# Tuning a nanobody against ClpS

The target is the ATP-dependent Clp protease adapter protein ClpS from Paracoccaceae.

Target sequence: MTAHWTMAADTPEDEGDFGVALDSRPKTKRPPLYKVLILNDDYTPMEFVIMVLERFFGLTHQESFELMLTVHKKGLAVVGVYSREIAETKVAQVLDMAQRHEHPLQCTMEKE

Starting nanobody, numbered sequentially along the chain: EVQLVESGGGLVQAGGSLRLFCAASGFTGVFGAMAWLRQAPGKRREWVAYILRSGYTNYADSVRDRFTISRDNAKNTVSLQMNSLKPEDTAIYFCAAVRLDGLLGLLREESYKHWGQGTQVTVSS

Backbone model:
């Protein structure tokens, strides 16, 4: 992704989101997108991670397996990119499921 | 200054219903998460339900299917509809909120930065 989007005004740092930009002409900033990440740990079973990816991110079994291997090998992986509110929901869903099953699986989000 | 004020508590017979309300003032944004927690006599405070600004909800197993959390983002209010109340639901109910500035375990009370003073709910048999 190019980091050189042209903006006419300051980049807002506020928690408040704003409406959708109309087209490439608007002076308002488009809402930021957020990466959702799954982090590696030594205790969460691989099959649990696969189930989470299938259930909450709509991945096939093969896609989920490959992504789980990426988490294991790289320490983390991006599992999707969403609006702030959807990303927040995805993170909550993963953390709630992990806590229910008593696994330490970590899930977070960051601006793209 | 952010303030949360609960209302709607009271005495109700077992099997009855109550609706709790919580209104925030002193905050112009939209809280990322709002929640209800409760503390029964002699027990630790426990999480009951939360609702994200997206509308996503989660509930403690003990109240699932009996309680419904809802929010109005424009007014920064949250409510808790409590049906089929049991004596074990007797507690002080607290409204809590957080802006969601990062990763949060929303089942943990320390994740919430703003708290109301609580409202008493008493369920008699």
């Amino acid at each position: 992704m190019t980091a050189h989007w042209t903006m006419a005004a300051d980049t807002p740092e506020d928690e408040g989101d704003f409406g959708v930009a109309l087209d490439s002409r608007p002076k308002t900033k488009r809402p930021p997108l957020y990466k959702v990440l799954i982090l590696n740990d030594d205790y969460t079973p691989m099959e649990f991670v696969i189930m989470v990816l299938e259930r909450f991110f709509g991945l096939t079994h093969q896609e989920s397996f490959e992504l789980m291997l990426t988490v294991h090998k790289k320490g983390l992986a991006v599992v999707g990119v969403y609006s702030r509110e959807i990303a927040e929901t995805k993170v909550a869903q993963v953390l709630d499921m992990a806590q229910r099953h008593e696994h330490p699986l970590q899930c977070t989000m960051e601006k793209e | 200054e952010v303030q949360l004020v609960e209302s709607g508590g009271g005495l109700v017979q077992a099997g009855g219903s109550l609706r709790l309300f919580c209104a925030a003032s002193g905050f112009t944004g939209v809280f990322g998460a709002m929640a209800w927690l409760r503390q029964a006599p002699g027990k630790r405070r426990e999480w009951v339900a939360y609702i994200l600004r997206s509308g996503y909800t989660n509930y403690a197993d003990s109240v699932r299917d009996r309680f419904t959390i809802s929010r109005d983002n424009a007014k920064n209010t949250v409510s808790l509809q409590m049906n089929s109340l049991k004596p074990e639901d007797t507690a002080i109910y607290f409204c809590a909120a957080v802006r969601l500035d990062g990763l949060l375990g929303l089942l943990r009370e320390e994740s919430y930065k703003h708290w109301g003073q609580g409202t008493q709910v008493t369920v008699s048999s």

However plausible they look, the structures and binding effects described here are computed predictions, not measurements.

## Trial 1: Y50R

With Y50R in the binder's CDR2, predicted affinity decreases. The original tyrosine rests against D96 on a target helix and hydrogen-bonds to it. Arginine might seem a natural partner for an aspartate, but the variant has no reliable modelled pose. Perhaps the rigid ring positions a hydrogen bond in a way that a flexible chain cannot. The starting design remains the incumbent, the best design so far.

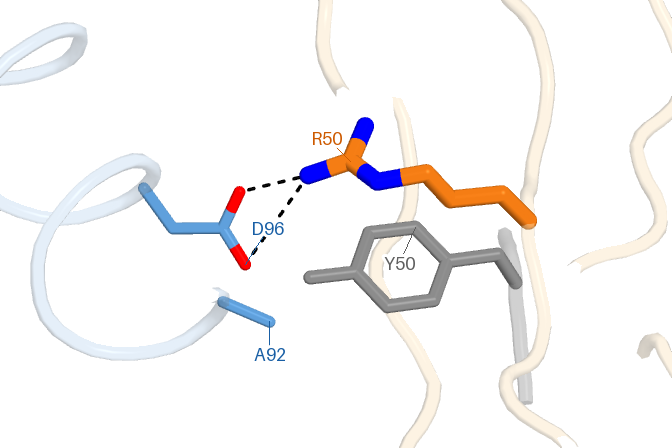
Y50R beside target A92 and D96, with the old side chain in gray, the new one in orange and target residues in blue. The close-ups each come from a single predicted structure, whose polar contacts are dashed; only those that persist from model to model count as bonds in the text.

## Trial 2: N58R

N58R, also in CDR2, is strongly disfavored by the calculation. Binder N58 is another hydrogen-bond partner of target D96, and with arginine in its place the binding geometry becomes uncertain. A compact amide seems to suit this spot better than a long, charged side chain, and N58 stays.

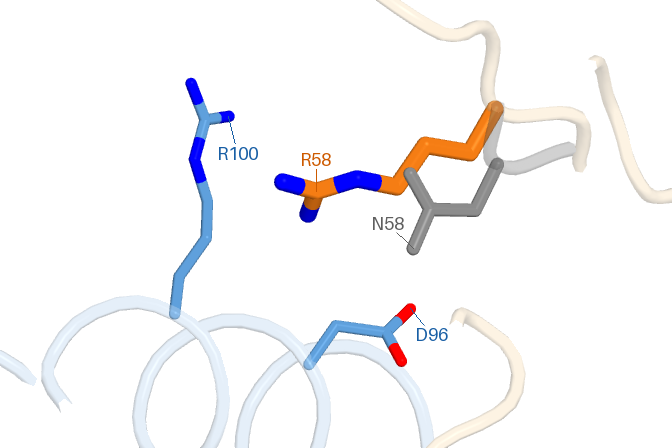
N58R with target D96 and R100.

## Trial 3: G105R + L107I

Computed binding goes up with the CDR3 pair G105R + L107I. Binder G105 has no consistent target contact, whereas the arginine reaches far enough to graze target L95, Q99, P104 and L105. At binder position 107, isoleucine lies against target Q99 just as leucine does. The added reach is a plausible source of the gain, but the two replacements arrive together, so neither can claim it alone. Both enter the incumbent.

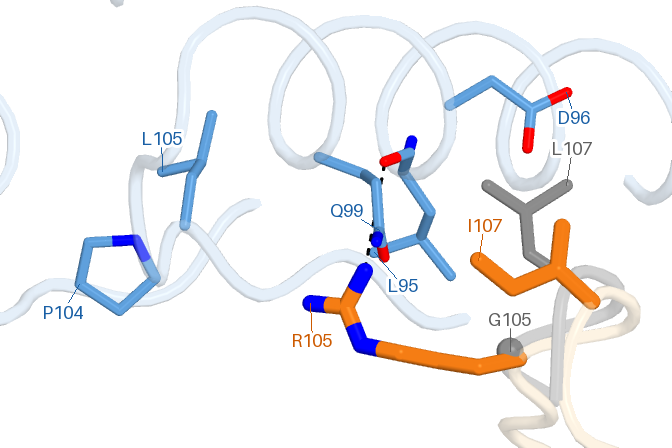
G105R + L107I near target L95, D96, Q99, P104 and L105.

## Trial 4: V98G + R99E + L100D + Y112K

The CDR3 combination V98G + R99E + L100D + Y112K sharply decreases predicted affinity. Of the original residues, only L100 steadily touches the target, at E88, and the variant cannot be placed with confidence. A new glycine, altered charges and a lost aromatic ring could change the loop's shape, though their effects cannot be separated here. The set is dropped.

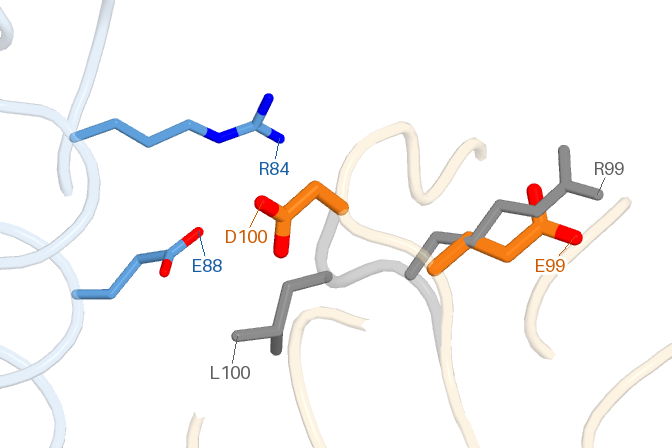
L100D and R99E near target R84 and E88, with the variant laid onto the earlier design's pose.

## Trial 5: L100D

On its own, L100D is computed to be favorable, and it joins the incumbent. The aspartate gives up leucine's contact with target E88 and finds no steady partner. Its neighbors rearrange: binder L103 moves from target L95 to E88, and binder L104 settles against target L95. The benefit may therefore be indirect, through a better-seated loop. It also suggests that the loss in trial 4 involves the other replacements, alone or combined with this one.

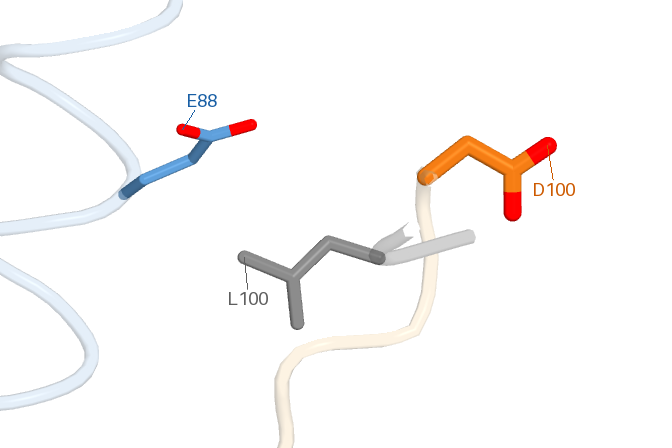
L100D beside target E88.

## Trial 6: Y50D + S54Y + N58D + I107R

Y50D + S54Y + N58D + I107R, spanning CDR2 and CDR3, sends computed binding far down. In the incumbent, binder Y50 and N58 hydrogen-bond to target D96, S54 hydrogen-bonds to target T89, and I107 leans on target Q99.

The variant adopts a different pose. Both new aspartates form salt bridges with target R55, Y54 meets target E47 and hydrogen-bonds to H61, and R107 has no lasting partner. Acidic side chains around target D96 would probably repel it, and the new contacts apparently do not compensate. The incumbent stands.

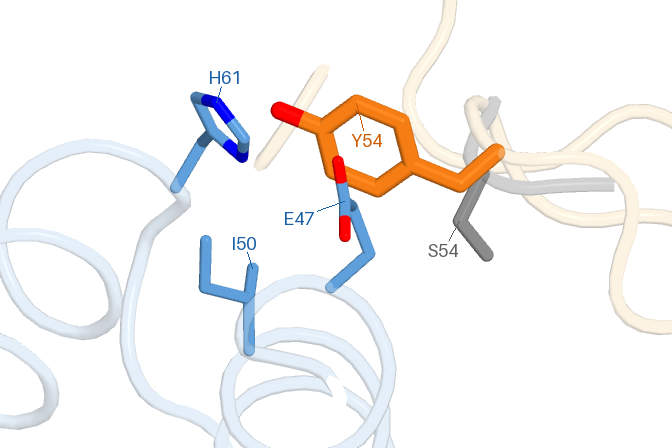
S54Y with target E47, I50 and H61, with the old binder laid onto the new pose.

## Trial 7: S54Q + L104I

The calculation strongly disfavors S54Q + L104I, and neither is kept. Before the change, S54 in CDR2 hydrogen-bonds to target T89, and L104 in CDR3 touches target L95. Afterward, no dependable pose emerges. Glutamine may be too long to reproduce serine's close-range bond, but this trial does not isolate it.

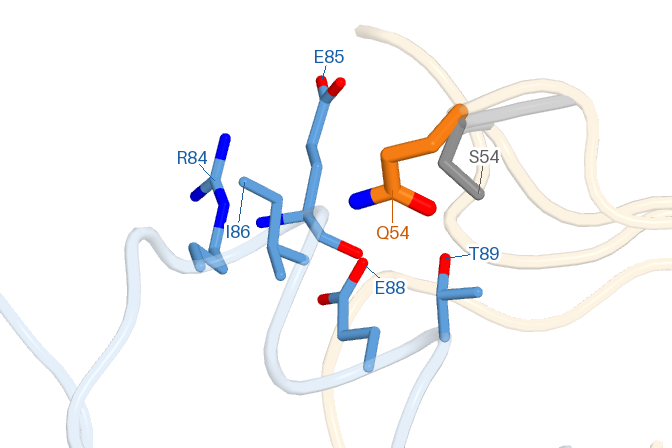
S54Q among target R84, E85, I86, E88 and T89, with the variant laid onto the earlier design's pose.

## Trial 8: V30T + V98R + L103I + L104I

Predicted affinity increases with V30T + V98R + L103I + L104I. Binder positions 30 in CDR1 and 98 in CDR3 have no steady target contact before or after. Binder I103 keeps leucine's contact with target E88 and extends to V91 and A92, while I104 only brushes target L95.

Nearby, binder R105 gains hydrogen bonds to target Q99 and the backbone of target H103, although binder D100 now sits close to the like-charged target E88. Isoleucine branches near the backbone and may fit the loop more snugly against the helix, but the credit belongs to the whole set, which is carried forward.

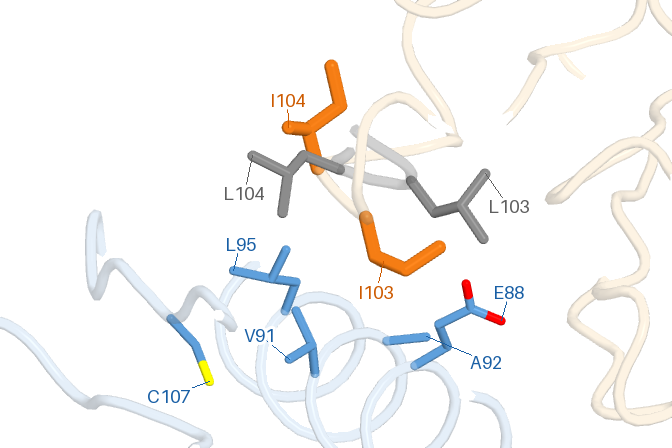
L103I + L104I with target E88, V91, A92, L95 and C107.

## Trial 9: Y50F + R105E

Y50F + R105E is computed to be highly unfavorable. Phenylalanine lacks the hydroxyl that bonds to target D96 and now only skims that residue. Glutamate loses arginine's hydrogen bonds to target Q99 and the backbone of target H103 and L105, retaining just a faint touch on L95. The pose shifts, and binder L52 leaves target E88. Both replacements remove hydrogen-bond donors, so either could be responsible, and neither is kept.

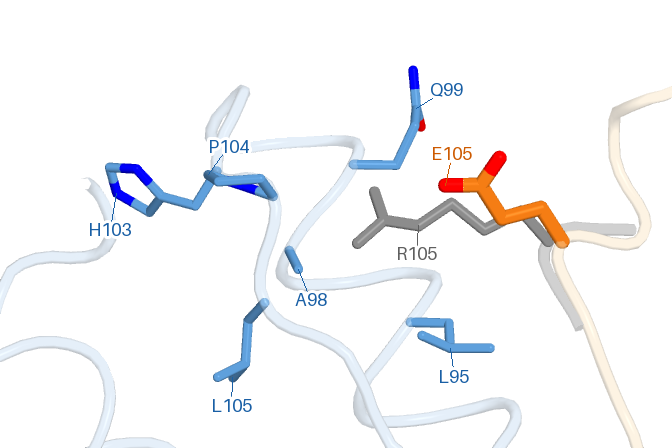
R105E with target L95, A98, Q99, H103, P104 and L105.

## Trial 10: I107L

I107L restores the starting residue at this CDR3 position, and computed binding goes down steeply. Isoleucine sits against target Q99, while the leucine variant has no trustworthy pose. Leucine makes that same contact in the starting design, so contacts do not explain the loss. The remodelled loop may depend on isoleucine's shape, and I107 stays.

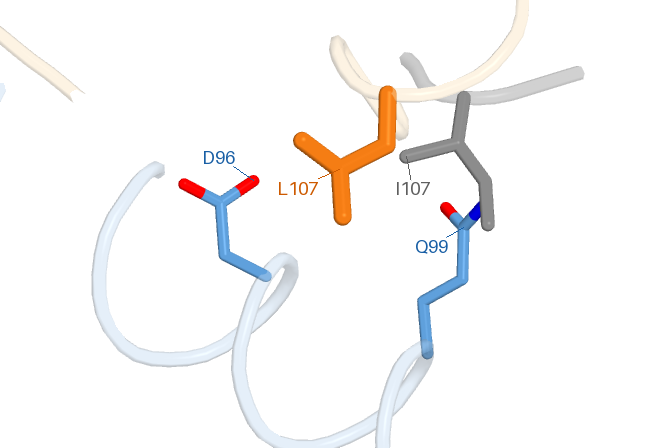
I107L near target D96 and Q99.

## Trial 11: L52A

A large decrease in predicted affinity follows L52A in CDR2. Leucine lies against target E88, whose side chain offers a nonpolar stretch below its charged tip. Alanine is probably too short to cover it, though the variant's placement is too uncertain to confirm this. The incumbent keeps L52.

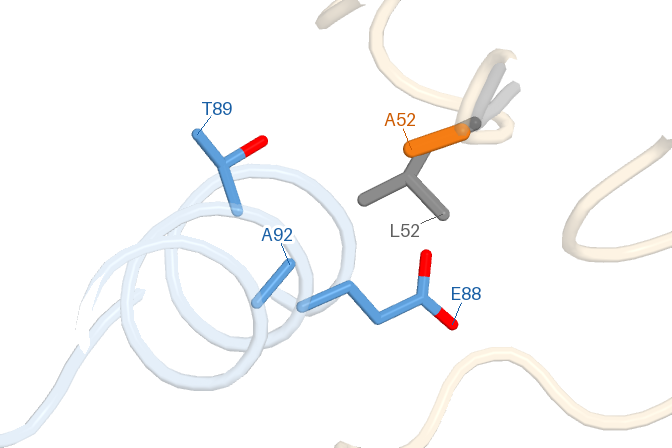
L52A near target E88, T89 and A92, with the variant laid onto the earlier design's pose.

## Trial 12: I104F

I104F in CDR3 is heavily disfavored by the calculation and is discarded. Like isoleucine, the larger ring makes only glancing contact with target L95. The pose shifts, breaking the salt bridge from framework D61 to target R100 and the bond from binder R105 to the backbone of target H103. Binder D100 moves away from target E88, but any relief seems too small to offset the disruption.

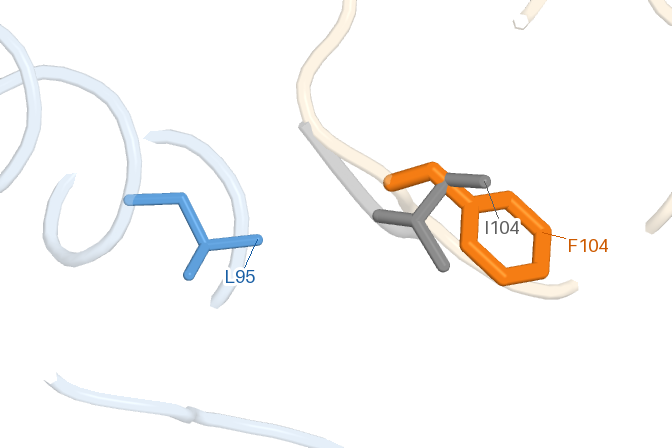
I104F beside target L95.

## Trial 13: I103R

Computed binding goes down markedly with I103R in CDR3. Isoleucine's contacts with target E88, V91 and A92 give way to a hydrogen bond with the backbone of target M109. Binder D101 also comes up against the like-charged target E88. The new bond appears to be a poor trade for close nonpolar packing, and I103 is retained.

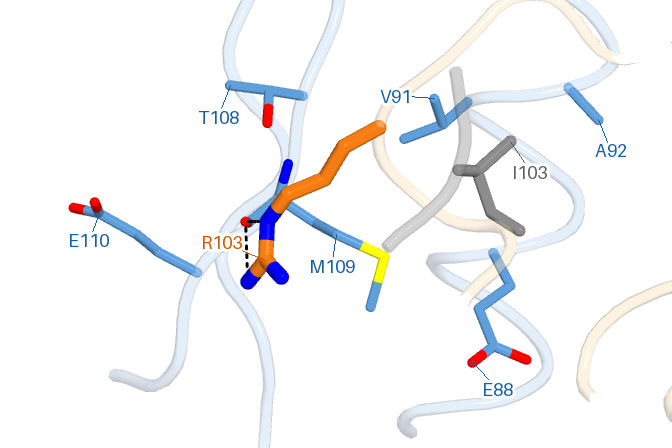
I103R with target E88, V91, A92, T108, M109 and E110.

## Trial 14: R105S

R105S in CDR3 greatly decreases predicted affinity, leaving the incumbent unchanged. Serine keeps neither arginine's contact with target L95 nor its hydrogen bonds to target Q99, H103 and L105. Binder I103 also slips from target E88, V91 and A92 to T108. This suggests that the long arginine both grips the target and holds its own loop in place.

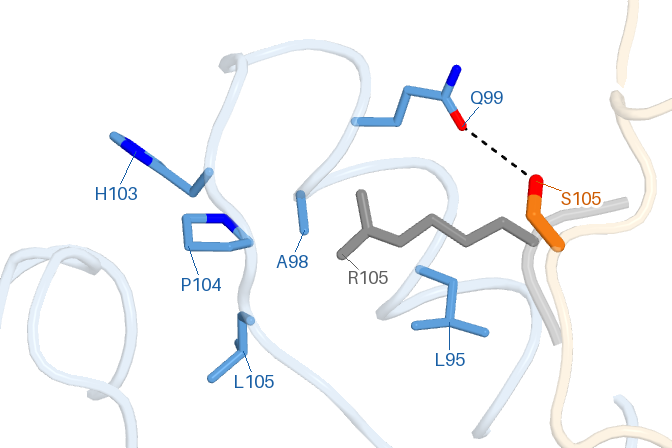
R105S with target L95, A98, Q99, H103, P104 and L105.

## Trial 15: I103R + R105V

The pair I103R + R105V is computed to be very unfavorable and is not adopted. It removes both the isoleucine lying on the target helix and the arginine bonding to the adjoining loop, and no clear pose results. In line with trials 13 and 14, a branched nonpolar residue and an arginine apparently cannot just trade places in CDR3.

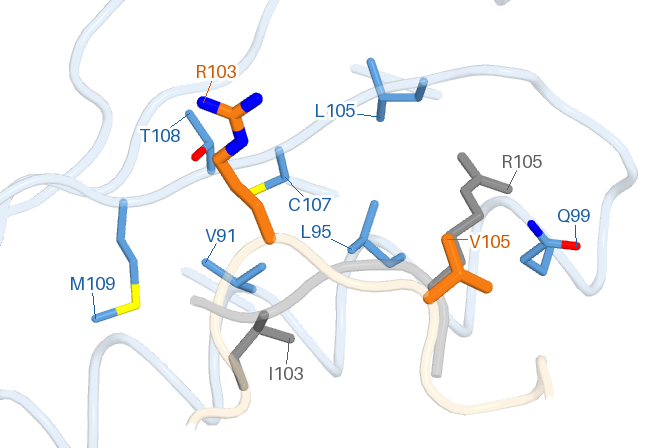
I103R + R105V with target V91, L95, Q99, L105, C107, T108 and M109.

## Trial 16: N58R

N58R, now tried on the current incumbent, is again strongly disfavored by the calculation. This time the arginine has a modelled position, replacing asparagine's hydrogen bond to target D96 with a salt bridge. It also lies close to the positively charged target R100. That repulsion, perhaps with the extra bulk, may outweigh the attraction, and N58 remains.

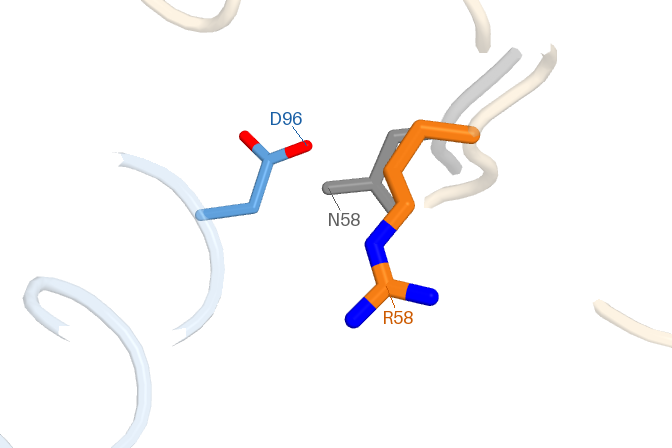
N58R beside target D96.

## The resulting design

The best design is the incumbent from trial 8, carrying V30T + V98R + L100D + L103I + L104I + G105R + L107I. Its predicted affinity is far higher than the starting design's, and its interface is modelled with confidence.

Final sequence: EVQLVESGGGLVQAGGSLRLFCAASGFTGTFGAMAWLRQAPGKRREWVAYILRSGYTNYADSVRDRFTISRDNAKNTVSLQMNSLKPEDTAIYFCAARRDDGIIRLIREESYKHWGQGTQVTVSS

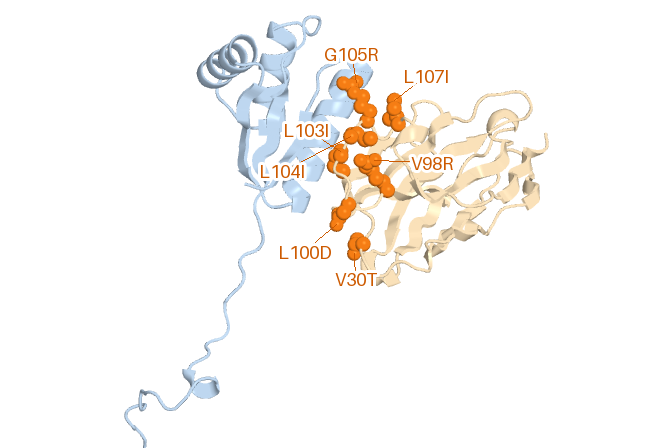
The whole final complex, with the target in pale blue, the binder in pale orange and side chains that differ from the start as orange spheres.

## What ClpS wants from a binder

In CDR2, the predictions favor keeping the original side chains. Binder Y50, Y56 and N58 offer neutral hydrogen-bond donors to target D96, and the small S54 bonds to target T89. Target E88 takes a nonpolar contact from L52 and a salt bridge from R53. From the framework, D61 pairs with target R100.

In CDR3, they favor a branched nonpolar side chain at 103 against target E88, V91 and A92, and isoleucine at 107 against target Q99. Binder position 105 does best with arginine, a long donor that reaches target Q99 and the backbone of target H103 and L105. Aspartate is preferred to leucine at binder position 100, probably for its effect on the loop.

The calculations argue against arginine at binder positions 50, 58 and 103, an aromatic ring at 104, and shortening 52 or 105. Even with an acidic target residue close by, they favor neutral side chains that fit over the positive charges tried in their place.